# Designing a minibinder for an iron chaperone from Cystobacterineae

Target, an iron chaperone from Cystobacterineae: MATKTREPKPIDAYMASLTDPAAKKTLGALRMQLRKLLPGATETISYRMPTFKVDGNAVAGFAFFKTHCGYYPFSGGVVPVLKAELDGYTTSKSGITFLPDEPLPAKLVKKLVQARLAEIATRAKKPAVAKKKALPTRRVTDAAVKRGHRT

Starting minibinder: QLSEEERARMLNEMAEQFMPAEILVEEYGPEYPEIVEIFEMFKKLKKKVKTYAGYKKIEKKFRELMEKALEEVEELEKEEEKKKKKKKKKQ

This is the structural model for those sequences.
């Protein structure tokens, strides 16, 4: 704390380091949206990229790279599942690229987060009993399960 | 059976840790071959890992090497930005 190296939230330092005003505004808004979508997530830096983790699993991250921003769901499976919703966006195996003044729509970010959370929930069961629930048709998993659920 | 569960957990964690490195290779690899070299070394070592402790050791070393390389990349890009600003001022 009195040390020269630490601030309370590592993403704060990342945001302060951004000099592109559009990227700073857009990634700042994205960060606040992710806080709302992932209450209680750990905000950290992974390989110099802002990362939101839930129960040790990376769920969402973002960065600015010279001329563009990226959103990263930390899974090779999320972009393919949302292929229709991502039509018209520049995508790669790692995520979605967008210009600093063309932020991702809030509804799309929500879908990206929800798809990753559903994937994590499926994997958590898969190592032991995932075979019983091979078809993940439910969407209630992350919120209801965390609260101790309706049952 | 416990060994299968530990291996599956290890592989899931490896995949999640691996993705940030893939992002960096996509973004920096074309200009900075050392980023690619560090990543390829990690891929080779990852294939040989048999235990969770071994994985954590390799991942820690890889993270340290990549962070150092990224610091160097950031320094180089800051110097390039300074040169671009100097050129614009002269014109």
């Amino acid at each position: 704390m009195a040390t020269k190296t630490r601030e309370p939230k590592p993403i704060d330092a990342y945001m302060a380091s951004l000099t592109d005003p559009a990227a700073k505004k857009t990634l700042g808004a994205l960060r606040m949206q992710l806080r709302k979508l992932l209450p209680g997530a750990t905000e950290t830096i992974s390989y110099r990229m802002p990362t939101f983790k839930v129960d040790g699993n990376a769920v969402a991250g973002f960065a600015f790279f010279k001329t563009h921003c990226g959103y990263y769901p930390f899974s090779g499976g999320v972009v393919p599942v949302l292929k229709a919703e991502l039509d018209g966006y520049t995508t790669s195996k790692s995520g979605i690229t967008f210009l600093p003044d063309e932020p991702l729509p809030a509804k799309l970010v929500k879908k990206l987060v929800q798809a990753r959370l559903a994937e994590i929930a499926t994997r958590a069961k898969k190592p032991a009993v995932a075979k019983k629930k091979a078809l993940p048709t439910r969407r209630v998993t992350d919120a209801a399960v965390k609260r101790g659920h309706r049952t | 059976q416990l060994s299968e569960e530990e291996r599956a957990r290890m592989l899931n964690e490896m995949a999640e840790q691996f993705m940030p490195a893939e992002i960096l290779v996509e973004e920096y690899g074309p200009e900075y071959p050392e980023i690619v070299e560090i990543f390829e070394m990690f891929k080779k070592l990852k294939k040989k890992v048999k235990t969770y402790a071994g994985y954590k050791k390799i991942e820690k070393k890889f993270r340290e090497l990549m962070e150092k390389a990224l610091e160097e990349v950031e320094e180089l890009e800051k110097e390039e930005e300074k040169k671009k600003k100097k050129k614009k001022k002269k014109q």

The structures and effects that follow came from a computer model, and although plausible, none was checked by experiment.

## The first helix and its neighbors

We began with E27N, in the binder's first helix, where the glutamate lay against target F65 and H68 and hydrogen-bonded to the histidine. This mutation was expected to help. Asparagine kept F65 and the H68 bond and added a bond to target Y72, although binder E77 lost its salt bridge to target K66. An amide can both donate and accept hydrogen bonds, which probably suited these polar rings. The design became the parent sequence, the one on which further mutations were made.

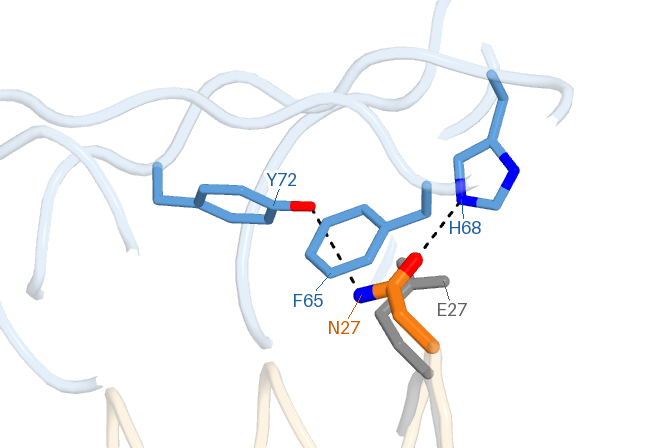
E27N beside target F65, H68 and Y72, with the old side chain gray, the new one orange and target residues blue. Throughout, dashed lines are the polar contacts of just the one model drawn; the description keeps to bonds found in a majority of the models.

Next door, E26Q replaced a glutamate that hydrogen-bonded to target S92 and S94. The change was expected to hurt. Glutamine held only S94, suggesting that a carboxylate was better at engaging both serines.

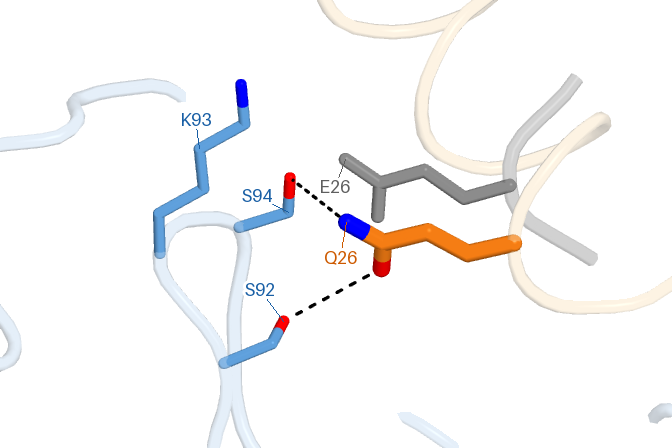
E26Q with target S92, K93 and S94.

The next design combined A8V, away from the target, with F62L and E67M in the third helix. F62 had rested on target Y47, and E67 had paired with target R48. No real change was expected, so the parent sequence stayed. V8 found no partner and L62 only grazed Y47, but M67 lay along both Y47 and R48, perhaps making up for the lost salt bridge.

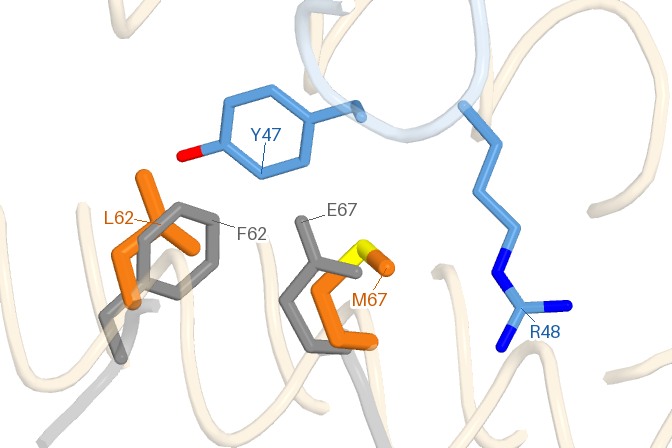
E67M and F62L near target Y47 and R48.

A15E put a charge on a binder position with no lasting target contact. It was expected to make little difference. The glutamate found no partner either, and we did not keep it.

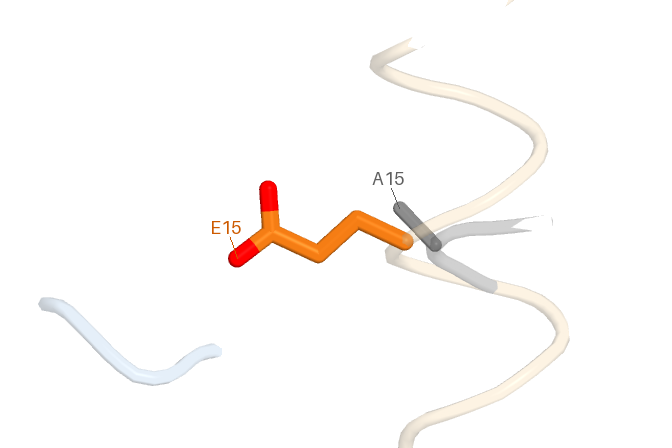
A15E, with no target residue close enough to draw.

Then came E26R, L70A, E71G and E77Q. In the parent sequence, E26 bonded to the two target serines, L70 covered target Y47 and R48, E71 brushed R48, and E77 lay against target K66. The expected effect was neutral, and none was retained. All the new residues made only faint contact, and binder N27 lost its bond to target Y72. Binder E67 traded its salt bridge for contact with Y47, including a backbone hydrogen bond. These contacts did not explain why so many losses were tolerated.

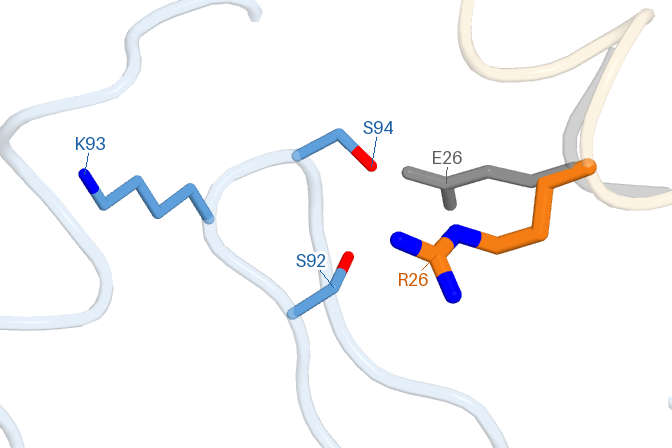
E26R near target S92, K93 and S94.

N12E, A15E, Q17V and E22L all fell in the first helix. N12 and A15 had no steady partners, Q17 hydrogen-bonded to target Y47, and E22 formed a salt bridge with target K93. Together they were expected to help, and this became the parent sequence. E12 remained unpaired and V17 hardly reached Y47, but E15 now paired with target R123. L22 settled against target K93 and S94, and binder I23 gained target F74. Leucine can nestle against a lysine's hydrocarbon stem, which may have contributed. A15E had been neutral alone, so any benefit from it probably depended on its companions.

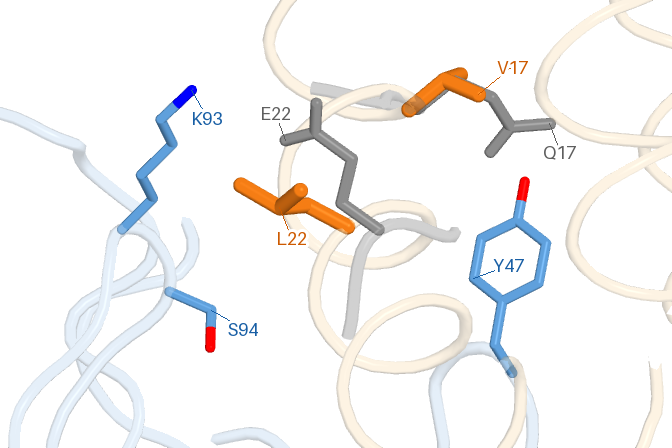
E22L and Q17V with target Y47, K93 and S94.

## Around target Y47, R48 and F74

We moved on to E5P, M19N and L70W. E5 had no regular contact, M19 rested on target F74 and S75, and L70 on target Y47 and R48. This design was expected to hurt badly and was dropped. N19 kept its neighbors and W70 kept only R48, but the binder moved. Its E16 gained target R123, while its L24 lost target Y47 and M49 and its F62 lost Y47. Proline in a helix, a polar residue against an aromatic ring, or tryptophan's bulk could each have been responsible.

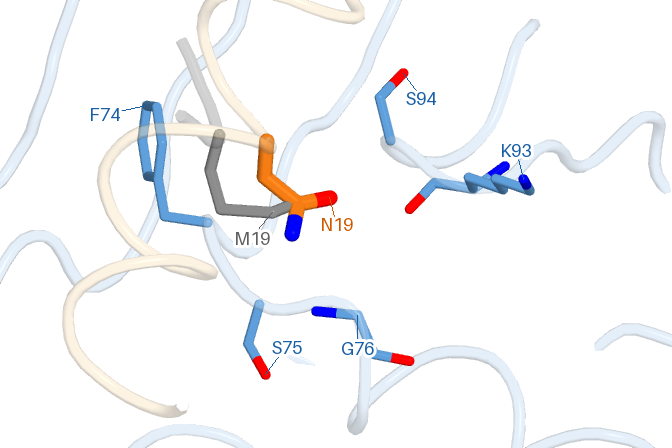
M19N with target F74, S75, G76, K93 and S94.

E67D shortened the binder side chain that paired with target R48. On its own, it was expected to hurt. Aspartate scarcely reached the arginine, so with the binder in this position it was probably too short for the salt bridge.

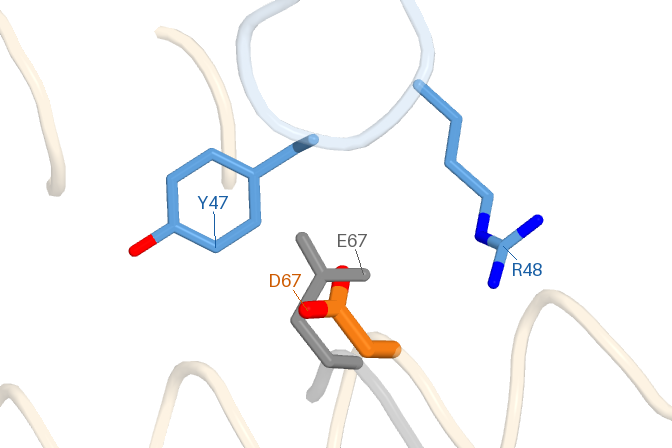
E67D near target Y47 and R48.

P20G removed a proline lying against target Y47 and F74, and came with G54E and K88G, at positions without steady contacts. The design was expected neither to help nor to hurt, and was not adopted. G20 made only glancing contact, and E54 and G88 found no partners. The binder repositioned, with its E12 pairing with target R116 and R123, its E15 meeting target S75, and its L70 leaving Y47. Gains and losses may have balanced.

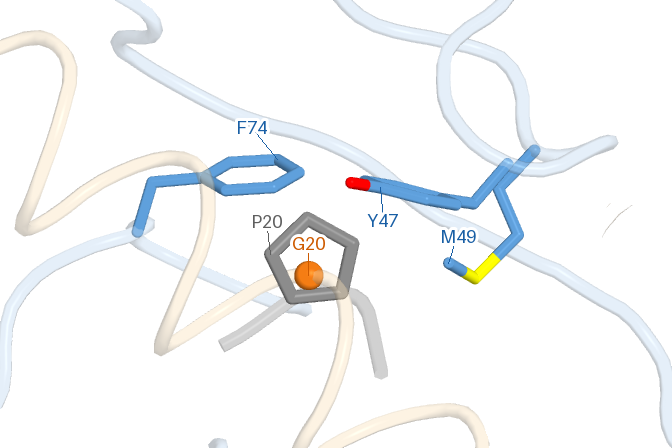
P20G near target Y47, M49 and F74.

Another design carried E5M, Y28M, M66K and E81T. E5 had been free, Y28 leaned on target F65, M66 on target Y47, and E81 hydrogen-bonded to target T19. We discarded the set, which was expected to hurt severely. M28 kept F65, but M5 merely brushed target V129, binder K66 nearly lost Y47, and T81 lost T19. As the binder shifted, its V17 and M19 gained contacts, but its L24, E67 and E77 lost target M49, R48 and K66, respectively. A lysine near the positive R48 was one possible culprit.

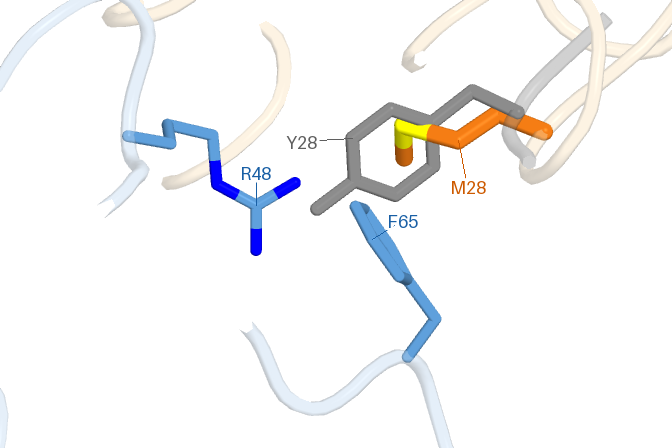
Y28M with target R48 and F65.

R63E reversed the charge of a binder residue lying against target Y47. It was expected to hurt, although glutamate still touched the tyrosine. The contacts gave no clear reason, but arginine's flat, positive tip generally suits an aromatic ring better than a carboxylate does.

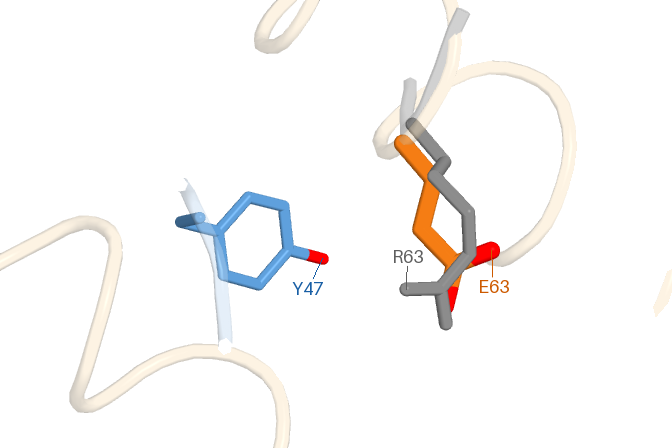
R63E beside target Y47.

P20G and E67D then returned, joined by A21M. P20 had rested on target Y47 and F74, A21 had no steady contact, and E67 paired with target R48. The combination was expected to help, giving us a new parent sequence. G20 and M21 touched the target only lightly, but the binder settled differently, and D67 made both a salt bridge and a backbone hydrogen bond with R48. Binder E12 paired with target R116 and R123, and binder E15 bonded to the backbone of target G76. Binder I23, L24 and F62 gave up target F65, M49 and Y47, respectively. Both designs with P20G had shifted and engaged E12, so removing the proline may have allowed a placement that brought the shorter aspartate within reach.

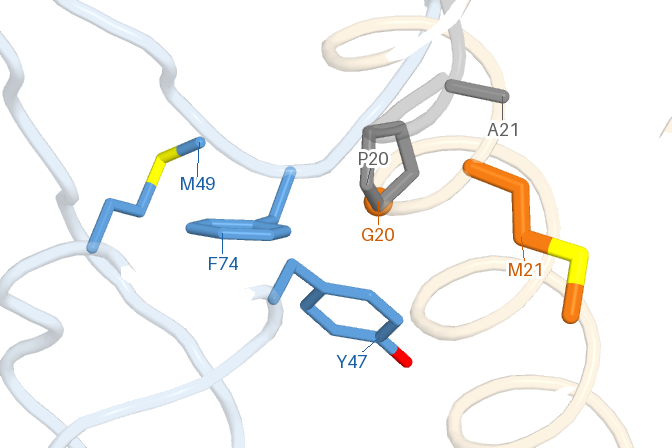
P20G and A21M near target Y47, M49 and F74.

## Near target R123 and the serines

L11F and E80S changed binder residues without steady partners, while the accompanying E31H replaced a glutamate paired with target K66. Little change was expected, and the parent sequence stood. F11 met target R123 and A134, whereas H31 and S80 had no lasting contact. A shift also brought binder R7 near the like-charged target K131. The new aromatic contact may have offset these costs.

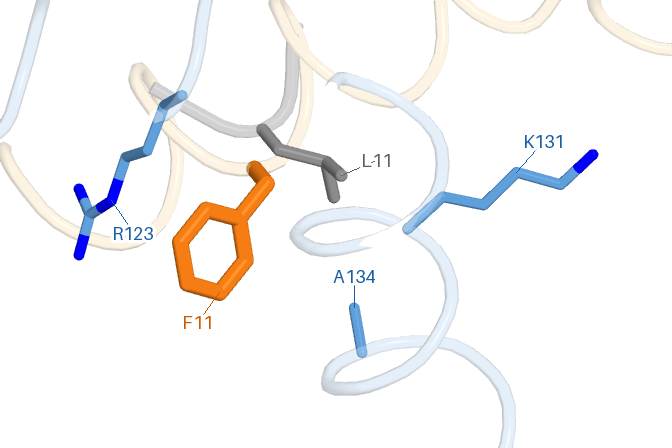
L11F with target R123, K131 and A134.

Next were E12K, M19Q and E71M. E12 had bridged target R116 and R123, M19 lay across target F74, S75, G76 and S94, and E71 grazed target R48. These mutations were expected to hurt. K12 lost both salt bridges, instead touching R123 and bonding to target N57. Q19 retained only F74 and S75, and M71 stayed marginal. The binder moved, its E16 swapping target K53 for R116 and the backbone of A58. Either the charge reversal or the more polar residue at 19 could have done the damage.

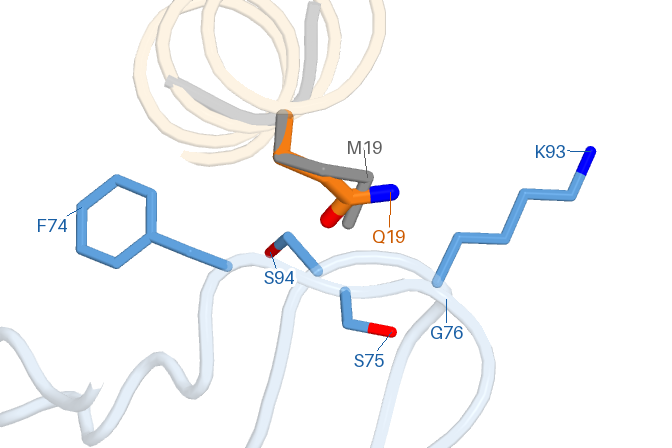
M19Q with target F74, S75, G76, K93 and S94.

K89S altered a residue near the binder's C-terminus with no steady contact. It was expected to be neutral and was left behind. Serine found no partner either, and a new contact between binder E4 and target P127 apparently mattered little.

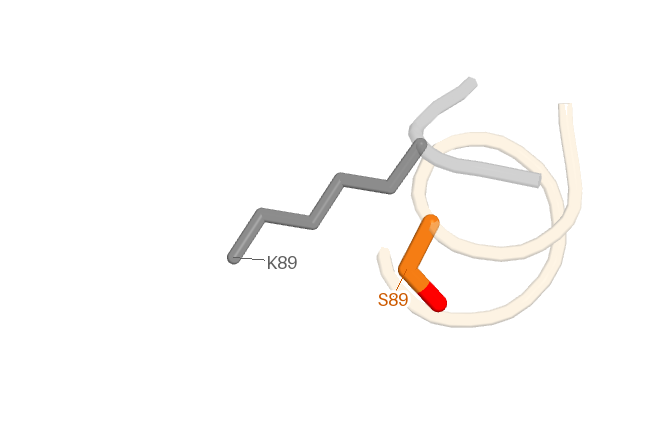
K89S, with no target residue near enough to show.

We then came to A8N, L22M, E26N and L70K. A8 had brushed target R123, L22 lay on target K93 and S94, E26 bonded to target S92 and S94, and L70 rested on target R48. The set was expected to hurt greatly. N8 lost contact, M22 kept only S94, N26 made neither serine bond, and K70 placed a positive charge beside R48. The binder shifted, and its E15 lost R123. Repulsion and lost hydrogen bonds probably added up.

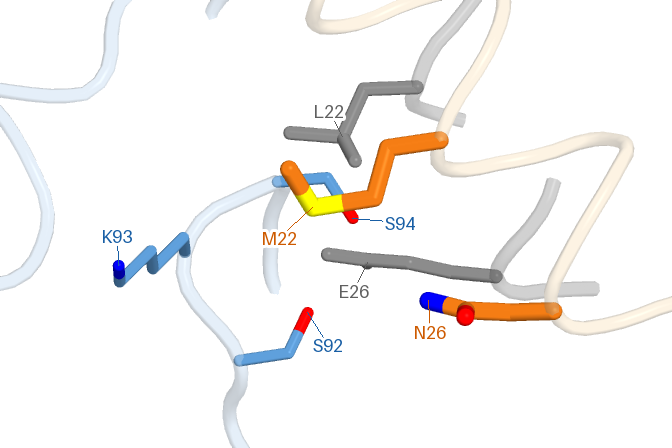
E26N and L22M near target S92, K93 and S94.

E4R, M19K, I23Y and E26F followed. E4 had skimmed target P127 and A128, M19 covered the target patch around F74, I23 fitted against target M49, Y72 and F74, and E26 held the serines. This design too was expected to hurt badly. The model could not place the binder reliably, so there were no new contacts to interpret. Adding charge and bulk to a close-fitting surface may have disrupted it.

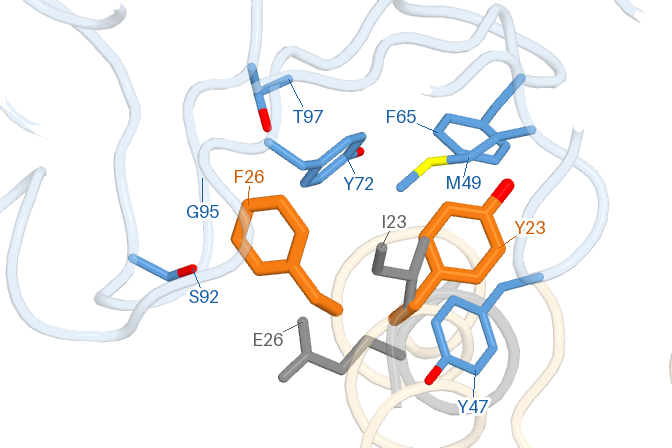
I23Y and E26F with target Y47, M49, F65, Y72, S92, G95 and T97.

L24V, E71D and E80L changed a leucine resting on target Y47, a glutamate grazing target R48, and a glutamate with no steady partner. Their expected effect was negligible, and they were not kept. V24 still met Y47, L80 stayed free, and D71 paired with R48. That salt bridge perhaps added little because binder D67 and E74 already engaged the arginine.

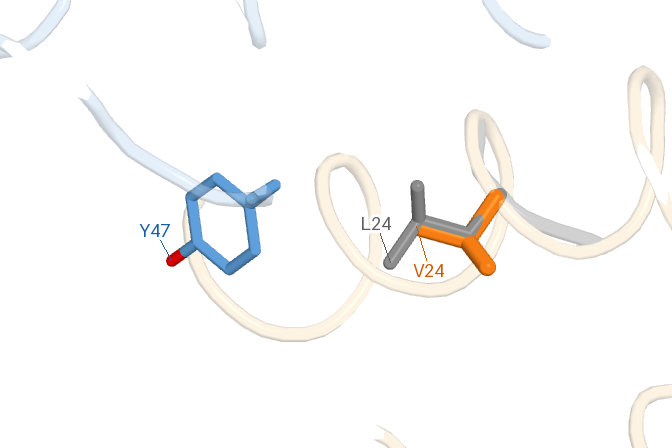
L24V beside target Y47.

## The whole interface

The best design carried N12E, A15E, Q17V, P20G, A21M, E22L, E27N and E67D. Together these were expected to help greatly relative to the starting minibinder, and the interface was modelled with confidence.

Final minibinder: QLSEEERARMLEEMEEVFMGMLILVENYGPEYPEIVEIFEMFKKLKKKVKTYAGYKKIEKKFRELMDKALEEVEELEKEEEKKKKKKKKKQ

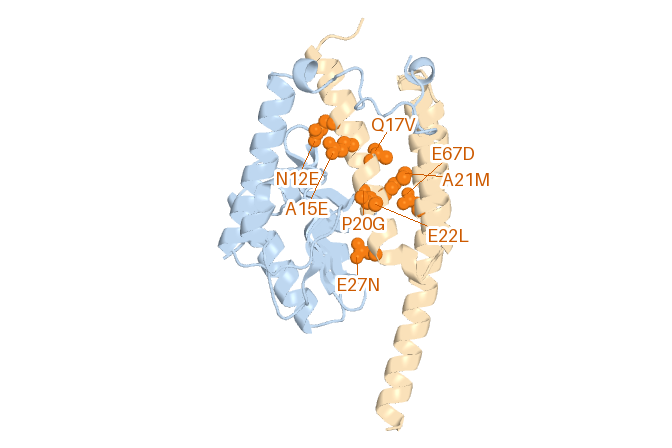
The final complex, with the target pale blue, the binder pale orange and side chains that differ from the start as orange spheres.

The predictions favored a hydrophobic center on the binder's first helix: M19 and I23 against target F74, L22 along target K93, L24 on target Y47, and aromatic Y28 on target F65. Beside it, they favored asparagine at 27 for target H68 and Y72, glutamate at 26 for target S92 and S94, and arginine over glutamate at 63 for target Y47.

Around that center, the predictions favored acids facing the target's positive charges: binder E12 and E15 toward R116 and R123, E16 toward K53, E31 toward K66, and D67 and E74 toward R48. Aspartate at 67 was favored only alongside P20G and A21M.

They argued against polar or charged replacements for binder M19, lysine at 12, 66 or 70, and large aromatics at 23, 26 or 70, although each of these was seen only in combination with other mutations.